# Fitting a nanobody to a MarR family regulator

The target was a DNA-binding transcriptional regulator of the MarR family, from Actinomycetes. The binder was a 120-residue nanobody, numbered here sequentially rather than by an antibody scheme.

Target sequence: MSTESDGPAVNEAVRTLLLLMPRLVGRAKRLPVPPALQGLDLAPRHLALLAHLEYDGPTSINELAARLEVAPTTVSLMVSELSRPGVLQRTADPADRRRRIIAIAPAYAAPIGEWLSGSASAWECVMRGLDPAERATVITALHAYEAALEQAGDQHRNAQLR

Starting nanobody: EVQLVESGGGLVQPGGSLRLSCAASGFTFDYYVMAWFRQAPGKEREFVAESFNETNTLYGASVVGRFTMSRDDSKNTVYLQMNSLRAEDTAVYYCAAGIITDDIDDFDYWGQGTLVTVSS

The site on the target spanned a helical surface, including Ile61, Asn62 and the stretch from Pro72 to Arg84, and neighbouring strands and loops bearing Arg90, Arg98, Arg99 and Arg100. Each candidate was made from the best design so far, called the working design. All structures and binding effects here, however plausible, were computed rather than measured.

## 1. Leucine in place of Asp102

The binder's Asp102, in CDR3, hydrogen-bonded to the target's Ile61, Asn62 and Arg100, touched Ser60 and formed a salt bridge with Arg99. Built from the working design, the leucine variant was predicted to be a far weaker binder and was dropped.

It could not be placed reliably on the target. Leucine resembles aspartate in shape but has no charge or side-chain hydrogen bonding, which probably mattered in this polar spot.

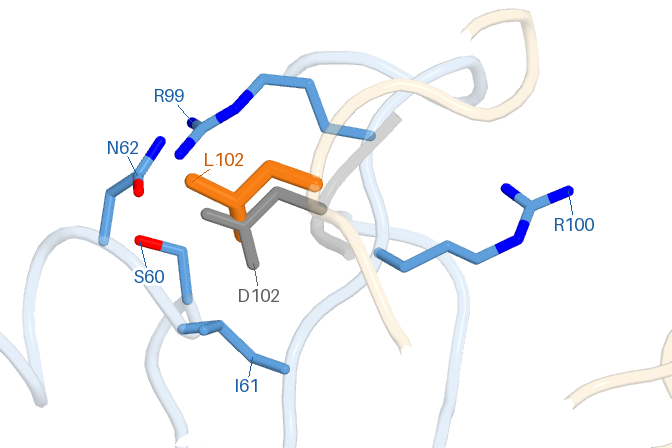
Leucine in place of Asp102 near the target's Ser60, Ile61, Asn62, Arg99 and Arg100, with the old side chain gray, the new one orange and target residues blue. Only one of the repeated predictions is pictured each time, with dashes for its possible hydrogen bonds; only those that persist from model to model count as bonds in the text.

## 2. Histidine in place of Ile99, tyrosine in place of Thr101

In CDR3, Ile99 had no steady target contact, while Thr101's backbone hydrogen-bonded to the target's Arg90. Together, the swaps rendered the binder far less potent in the prediction and were discarded.

No dependable pose emerged. The rings may have distorted the loop, though neither swap could be blamed individually.

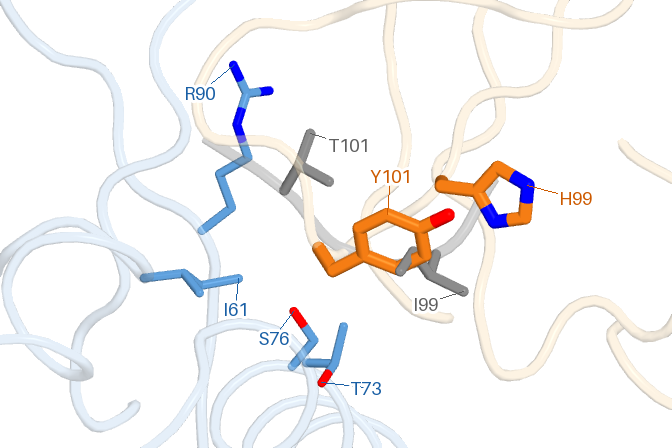
Histidine in place of Ile99 and tyrosine in place of Thr101, with the target's Ile61, Thr73, Ser76 and Arg90.

## 3. Phenylalanine in place of Glu50, tyrosine in place of Ile104

Glu50, in CDR2, formed salt bridges with the target's Arg90 and Arg100. Ile104, in CDR3, lay against Arg98 and Arg100 and shared a backbone hydrogen bond with Arg98. As I read the prediction, this pair was a heavy loss for binding, and it went no further.

The binding position became uncertain. Removing an acid from between two arginines was a plausible cause, but so was tyrosine's bulk.

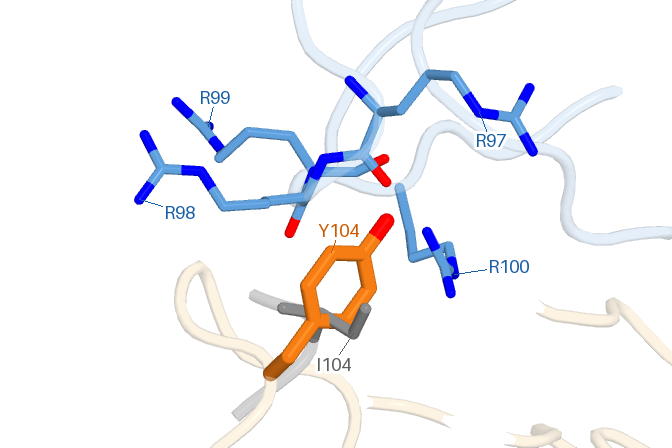
Tyrosine in place of Ile104, laid onto the earlier design's pose beside the target's Arg97 to Arg100.

## 4. Glutamine in place of Tyr31

Tyr31, in CDR1, rested on the target's Leu77 and Arg84 and hydrogen-bonded to the latter. The variant's predicted binding paralleled that of the working design, so tyrosine stayed.

Glutamine only grazed the target's Leu77 and Ser80, suggesting that the ring's contacts had contributed little.

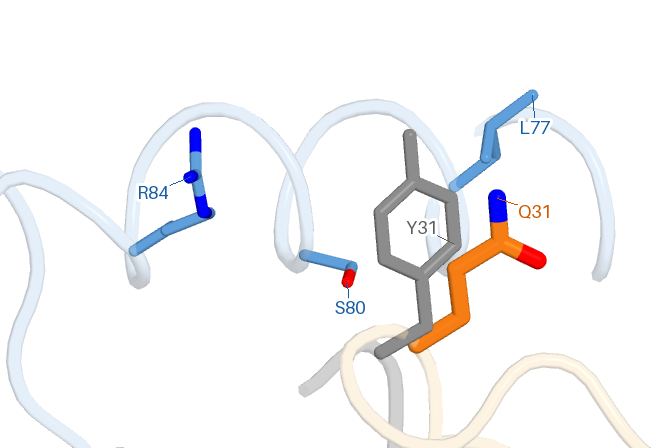
Glutamine in place of Tyr31, with the target's Leu77, Ser80 and Arg84.

## 5. Aspartate in place of Glu50, lysine in place of Asn56

Glu50 paired with the target's Arg90 and Arg100, while its CDR2 neighbour Asn56 touched Gln89 and hydrogen-bonded to Arg90's backbone. The variant's affinity was estimated to be far below the working design's, and both swaps were abandoned.

No trustworthy pose was found. Aspartate may have been too short to bridge the arginines, or lysine may have been repelled by them.

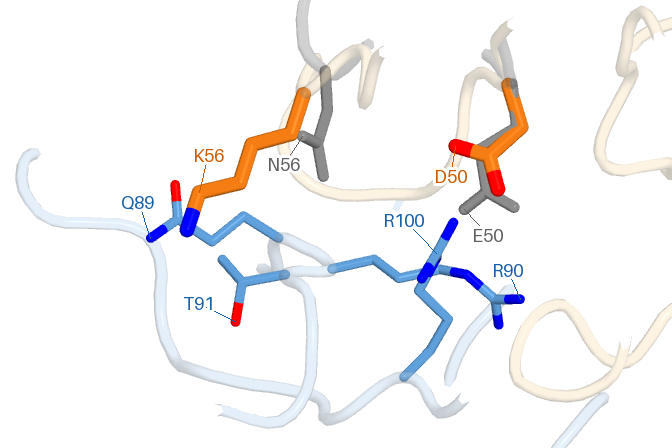
Aspartate in place of Glu50 and lysine in place of Asn56, laid onto the earlier design's pose near the target's Gln89, Arg90, Thr91 and Arg100.

## 6. Valine in place of Asn53

Asn53, in CDR2, hydrogen-bonded to the backbone of the target's Ser83. The valine variant was predicted to bind more avidly and became the working design.

Valine nestled against the target's Ser83 and Arg84. The binder's Val33 gained contact with Arg90 and its Phe52 with Ser80, while its Tyr31 let go of Arg84. Its Asp30 traded packing on Arg84 for a backbone hydrogen bond. Compact nonpolar contact apparently suited this helix better than an exposed hydrogen bond that water could equally supply.

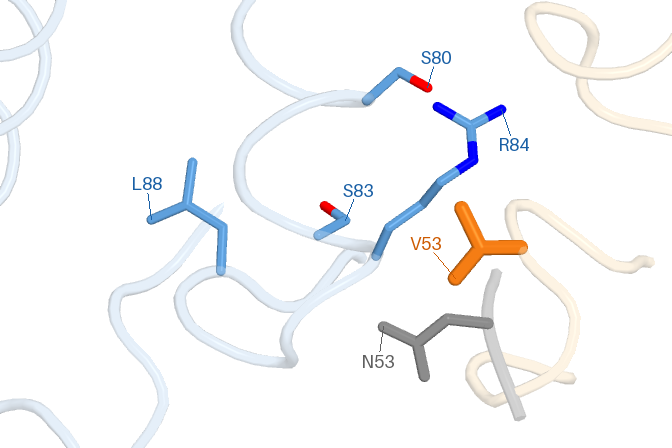
Valine in place of Asn53, with the target's Ser80, Ser83, Arg84 and Leu88.

## 7. Glutamate in place of Asp102

Asp102 now sat against the target's Ser60, Ile61 and Asn62, hydrogen-bonding to all three and, through its backbone, to Arg100. The glutamate variant was modelled as the weaker binder and was set aside.

Glutamate kept most of those contacts but lost Ile61, and the binder's Ile100 left the target's Thr73. New backbone hydrogen bonds from CDR1 apparently did not compensate. With charge unchanged, the extra carbon probably spoiled the fit.

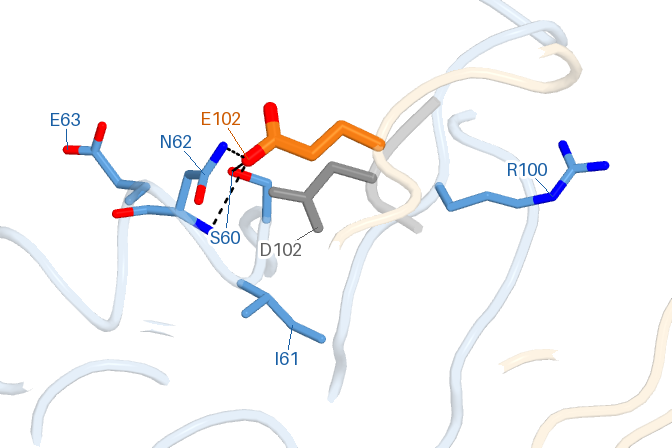
Glutamate in place of Asp102, with the target's Ser60 to Glu63 and Arg100.

## 8. Proline in place of Leu58

Leu58, in CDR2, leaned on the target's Thr91 and Arg100. Proline rendered the binder much less potent by prediction, so leucine remained.

Proline merely brushed Arg100. It probably lacked leucine's reach, and its constrained backbone may also have disturbed the binder's strand.

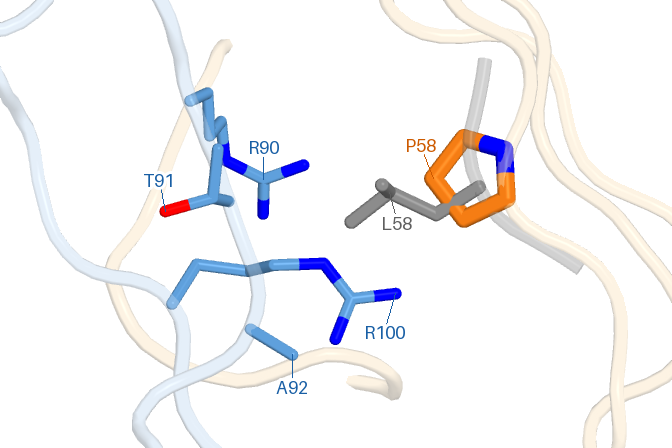
Proline in place of Leu58, with the target's Arg90, Thr91, Ala92 and Arg100.

## 9. Arginine in place of Asp30

Asp30, in CDR1, held the target's Arg84 through a salt bridge and a backbone hydrogen bond. To my eye, the prediction showed a gain for binding, and arginine joined the working design.

The new residue's backbone hydrogen-bonded to both Ser80 and Arg84 of the target. Yet it put like charges close together, and the binder's Val53 lost contact with Arg84. The added backbone bond may have helped, but the contacts did not fully explain the gain.

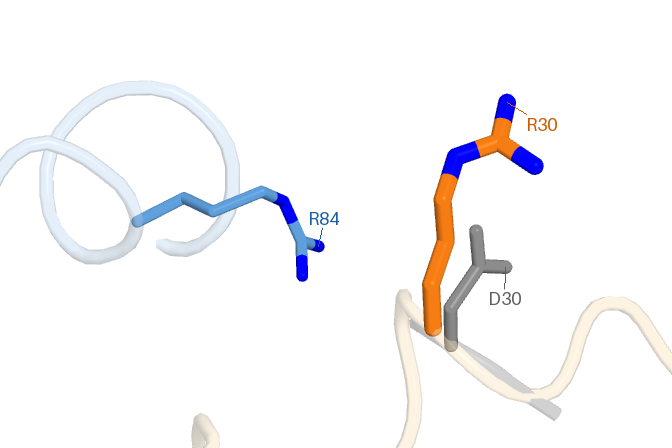
Arginine in place of Asp30, beside the target's Arg84.

## 10. Proline in place of Tyr31

By now Tyr31 touched only the target's Leu77. The variant's computed binding matched the working design's, and the swap was not kept.

Proline also rested on Leu77, and the binder's Val53 regained the target's Arg84. As with glutamine, the position seemed to need no aromatic ring.

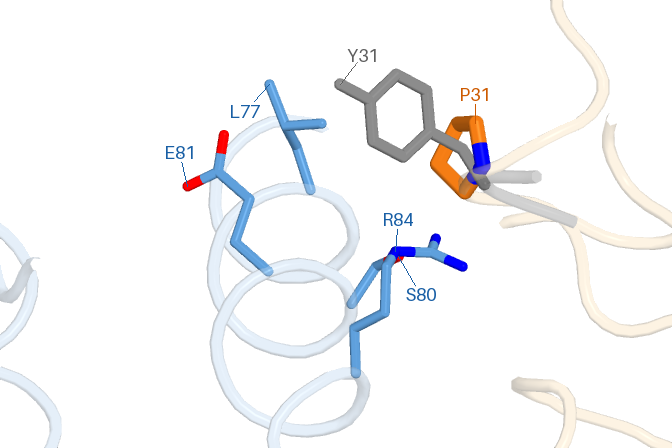
Proline in place of Tyr31, with the target's Leu77, Ser80, Glu81 and Arg84.

## 11. Tyrosine in place of Asp102

Asp102 still hydrogen-bonded to the target's Ser60, Ile61, Asn62 and Arg100. This variant's estimated affinity was far lower than the working design's, so aspartate stayed.

The nanobody shifted, leaving tyrosine in faint contact with the target's Arg90. CDR2 picked up contacts along the helix, but the binder's Arg30, Val33 and Ile99 each lost one. Alongside leucine and glutamate, this suggested that the spot required both aspartate's short length and its polar tip.

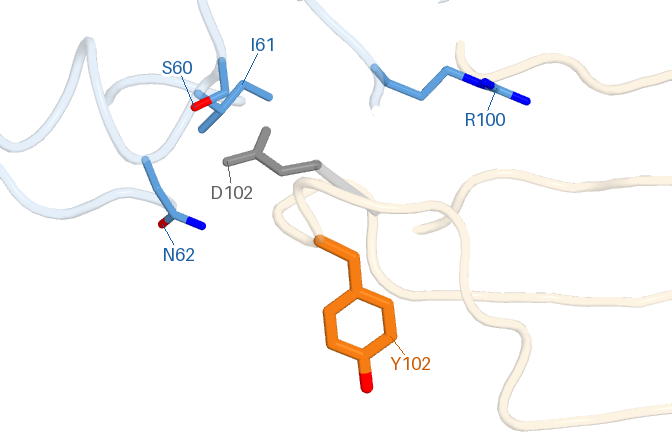
Tyrosine in place of Asp102, with the target's Ser60, Ile61, Asn62 and Arg100.

## 12. Threonine in place of Val53, tyrosine in place of Ile100

Val53 touched the target's Ser83, and Ile100, in CDR3, covered its Pro72 and Thr73. The variant was expected to bind less avidly than the working design and was dropped.

Threonine kept Ser83, while tyrosine kept Pro72 and exchanged Thr73 for Ile61. The binder's Tyr31 reached the target's Ser80, but its Arg30 and framework Asp73 lost bonds to Arg84. Either threonine's polarity or tyrosine's size could have been responsible.

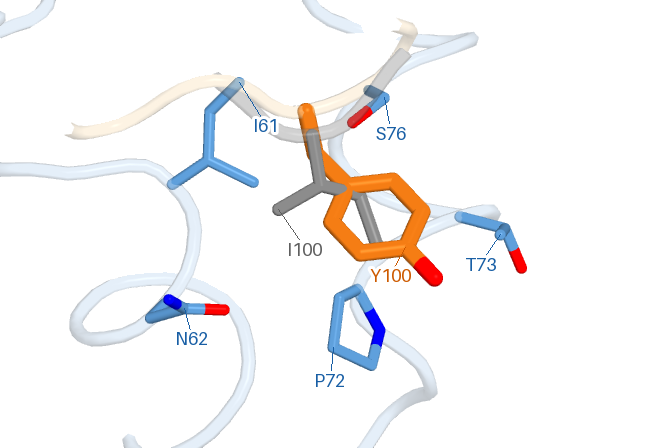
Tyrosine in place of Ile100, with the target's Ile61, Asn62, Pro72, Thr73 and Ser76.

## 13. Asparagine in place of Asp103

Asp103, in CDR3, formed a salt bridge with the target's Arg98. The asparagine variant was predicted to be neither stronger nor weaker, and the working design stood.

Asparagine only skimmed Arg98 and Arg99, so the salt bridge had seemingly been worth little.

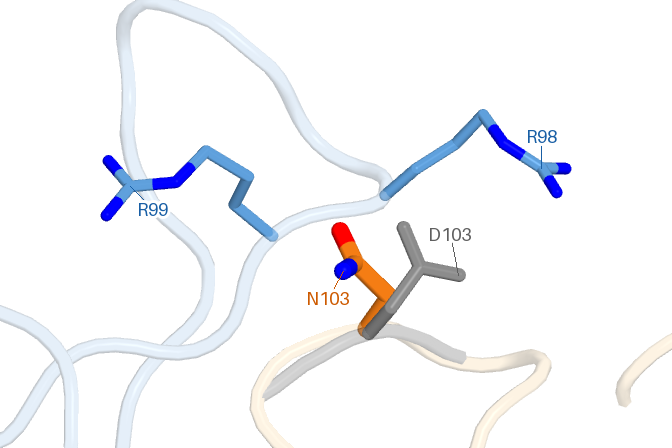
Asparagine in place of Asp103, with the target's Arg98 and Arg99.

## 14. Valine in place of Ile100, serine in place of Asp103

Ile100 lay on the target's Pro72 and Thr73, and Asp103 paired with its Arg98. These swaps made the binder more potent in the prediction, and both were carried forward.

Valine kept both contacts and added the target's Ile61. Serine lightly touched Arg98 through Arg100, and the binder's Asp73 lost its salt bridge with Arg84. The smaller residues may have let CDR3 settle closer, though neither was tested alone.

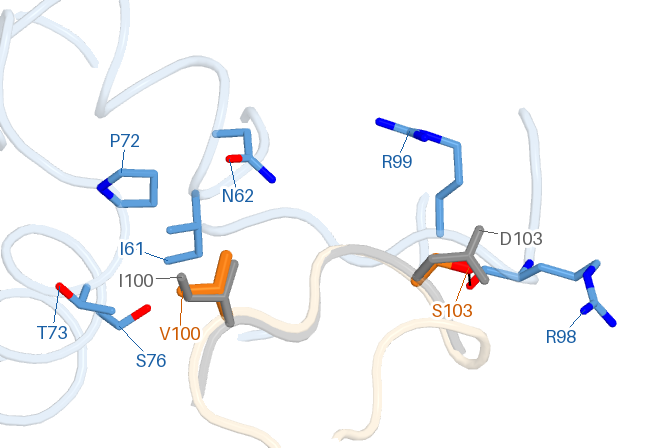
Valine in place of Ile100 and serine in place of Asp103, with target residues including Ile61, Pro72, Thr73, Arg98 and Arg99.

## 15. Glycine in place of Thr55

Thr55, in CDR2, made only glancing contact with the target's Ser83. I read the prediction as a non-event for binding, and threonine was retained.

Glycine had no lasting target contact, but there had probably been little to lose.

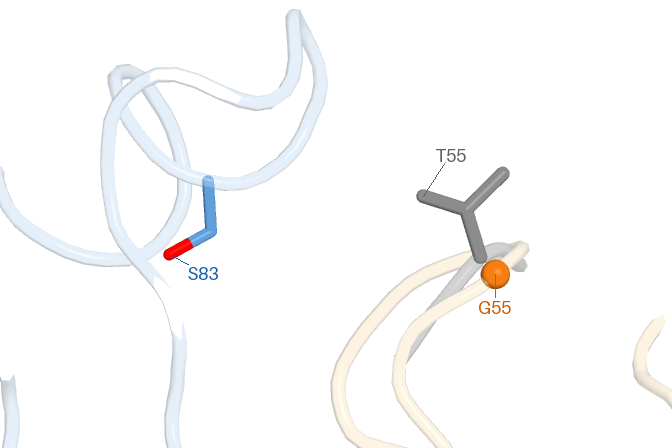
Glycine in place of Thr55, near the target's Ser83.

## What this target wants

The best design was candidate 14, carrying Arg30, Val53, Val100 and Ser103. It was predicted to bind far better than the start, with moderate confidence in the modelled interface.

Final nanobody: EVQLVESGGGLVQPGGSLRLSCAASGFTFRYYVMAWFRQAPGKEREFVAESFVETNTLYGASVVGRFTMSRDDSKNTVYLQMNSLRAEDTAVYYCAAGIVTDSIDDFDYWGQGTLVTVSS

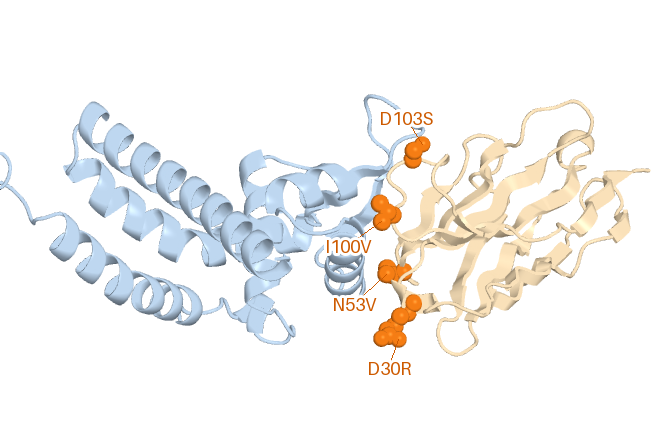
The final complex, with the target pale blue, the binder pale orange and side chains that differ from the start as orange spheres.

The predictions favored a short acid at binder position 102, against the target's Ser60 to Asn62, and leucine at 58, over Thr91 and Arg100. They also favored keeping Glu50 opposite the target's Arg90 and Arg100, though it was only ever changed alongside another residue. The binder's Phe52, never varied, lay between helix and strand, while its Ile99, Thr101 and Ile104 supplied backbone hydrogen bonds.

Along the target's helices, the predictions favored compact nonpolar side chains: valine at binder position 53 and, when paired with serine at 103, valine at 100. Positions 31 and 55 tolerated the swaps tried. Acids were not automatically useful against this arginine-rich surface, since position 103 needed no charge and position 30 preferred arginine to aspartate.

The changes to avoid, by these predictions, were a longer or nonpolar residue at 102, proline at 58 and aromatic rings in CDR3, which fared worse in every candidate that introduced them.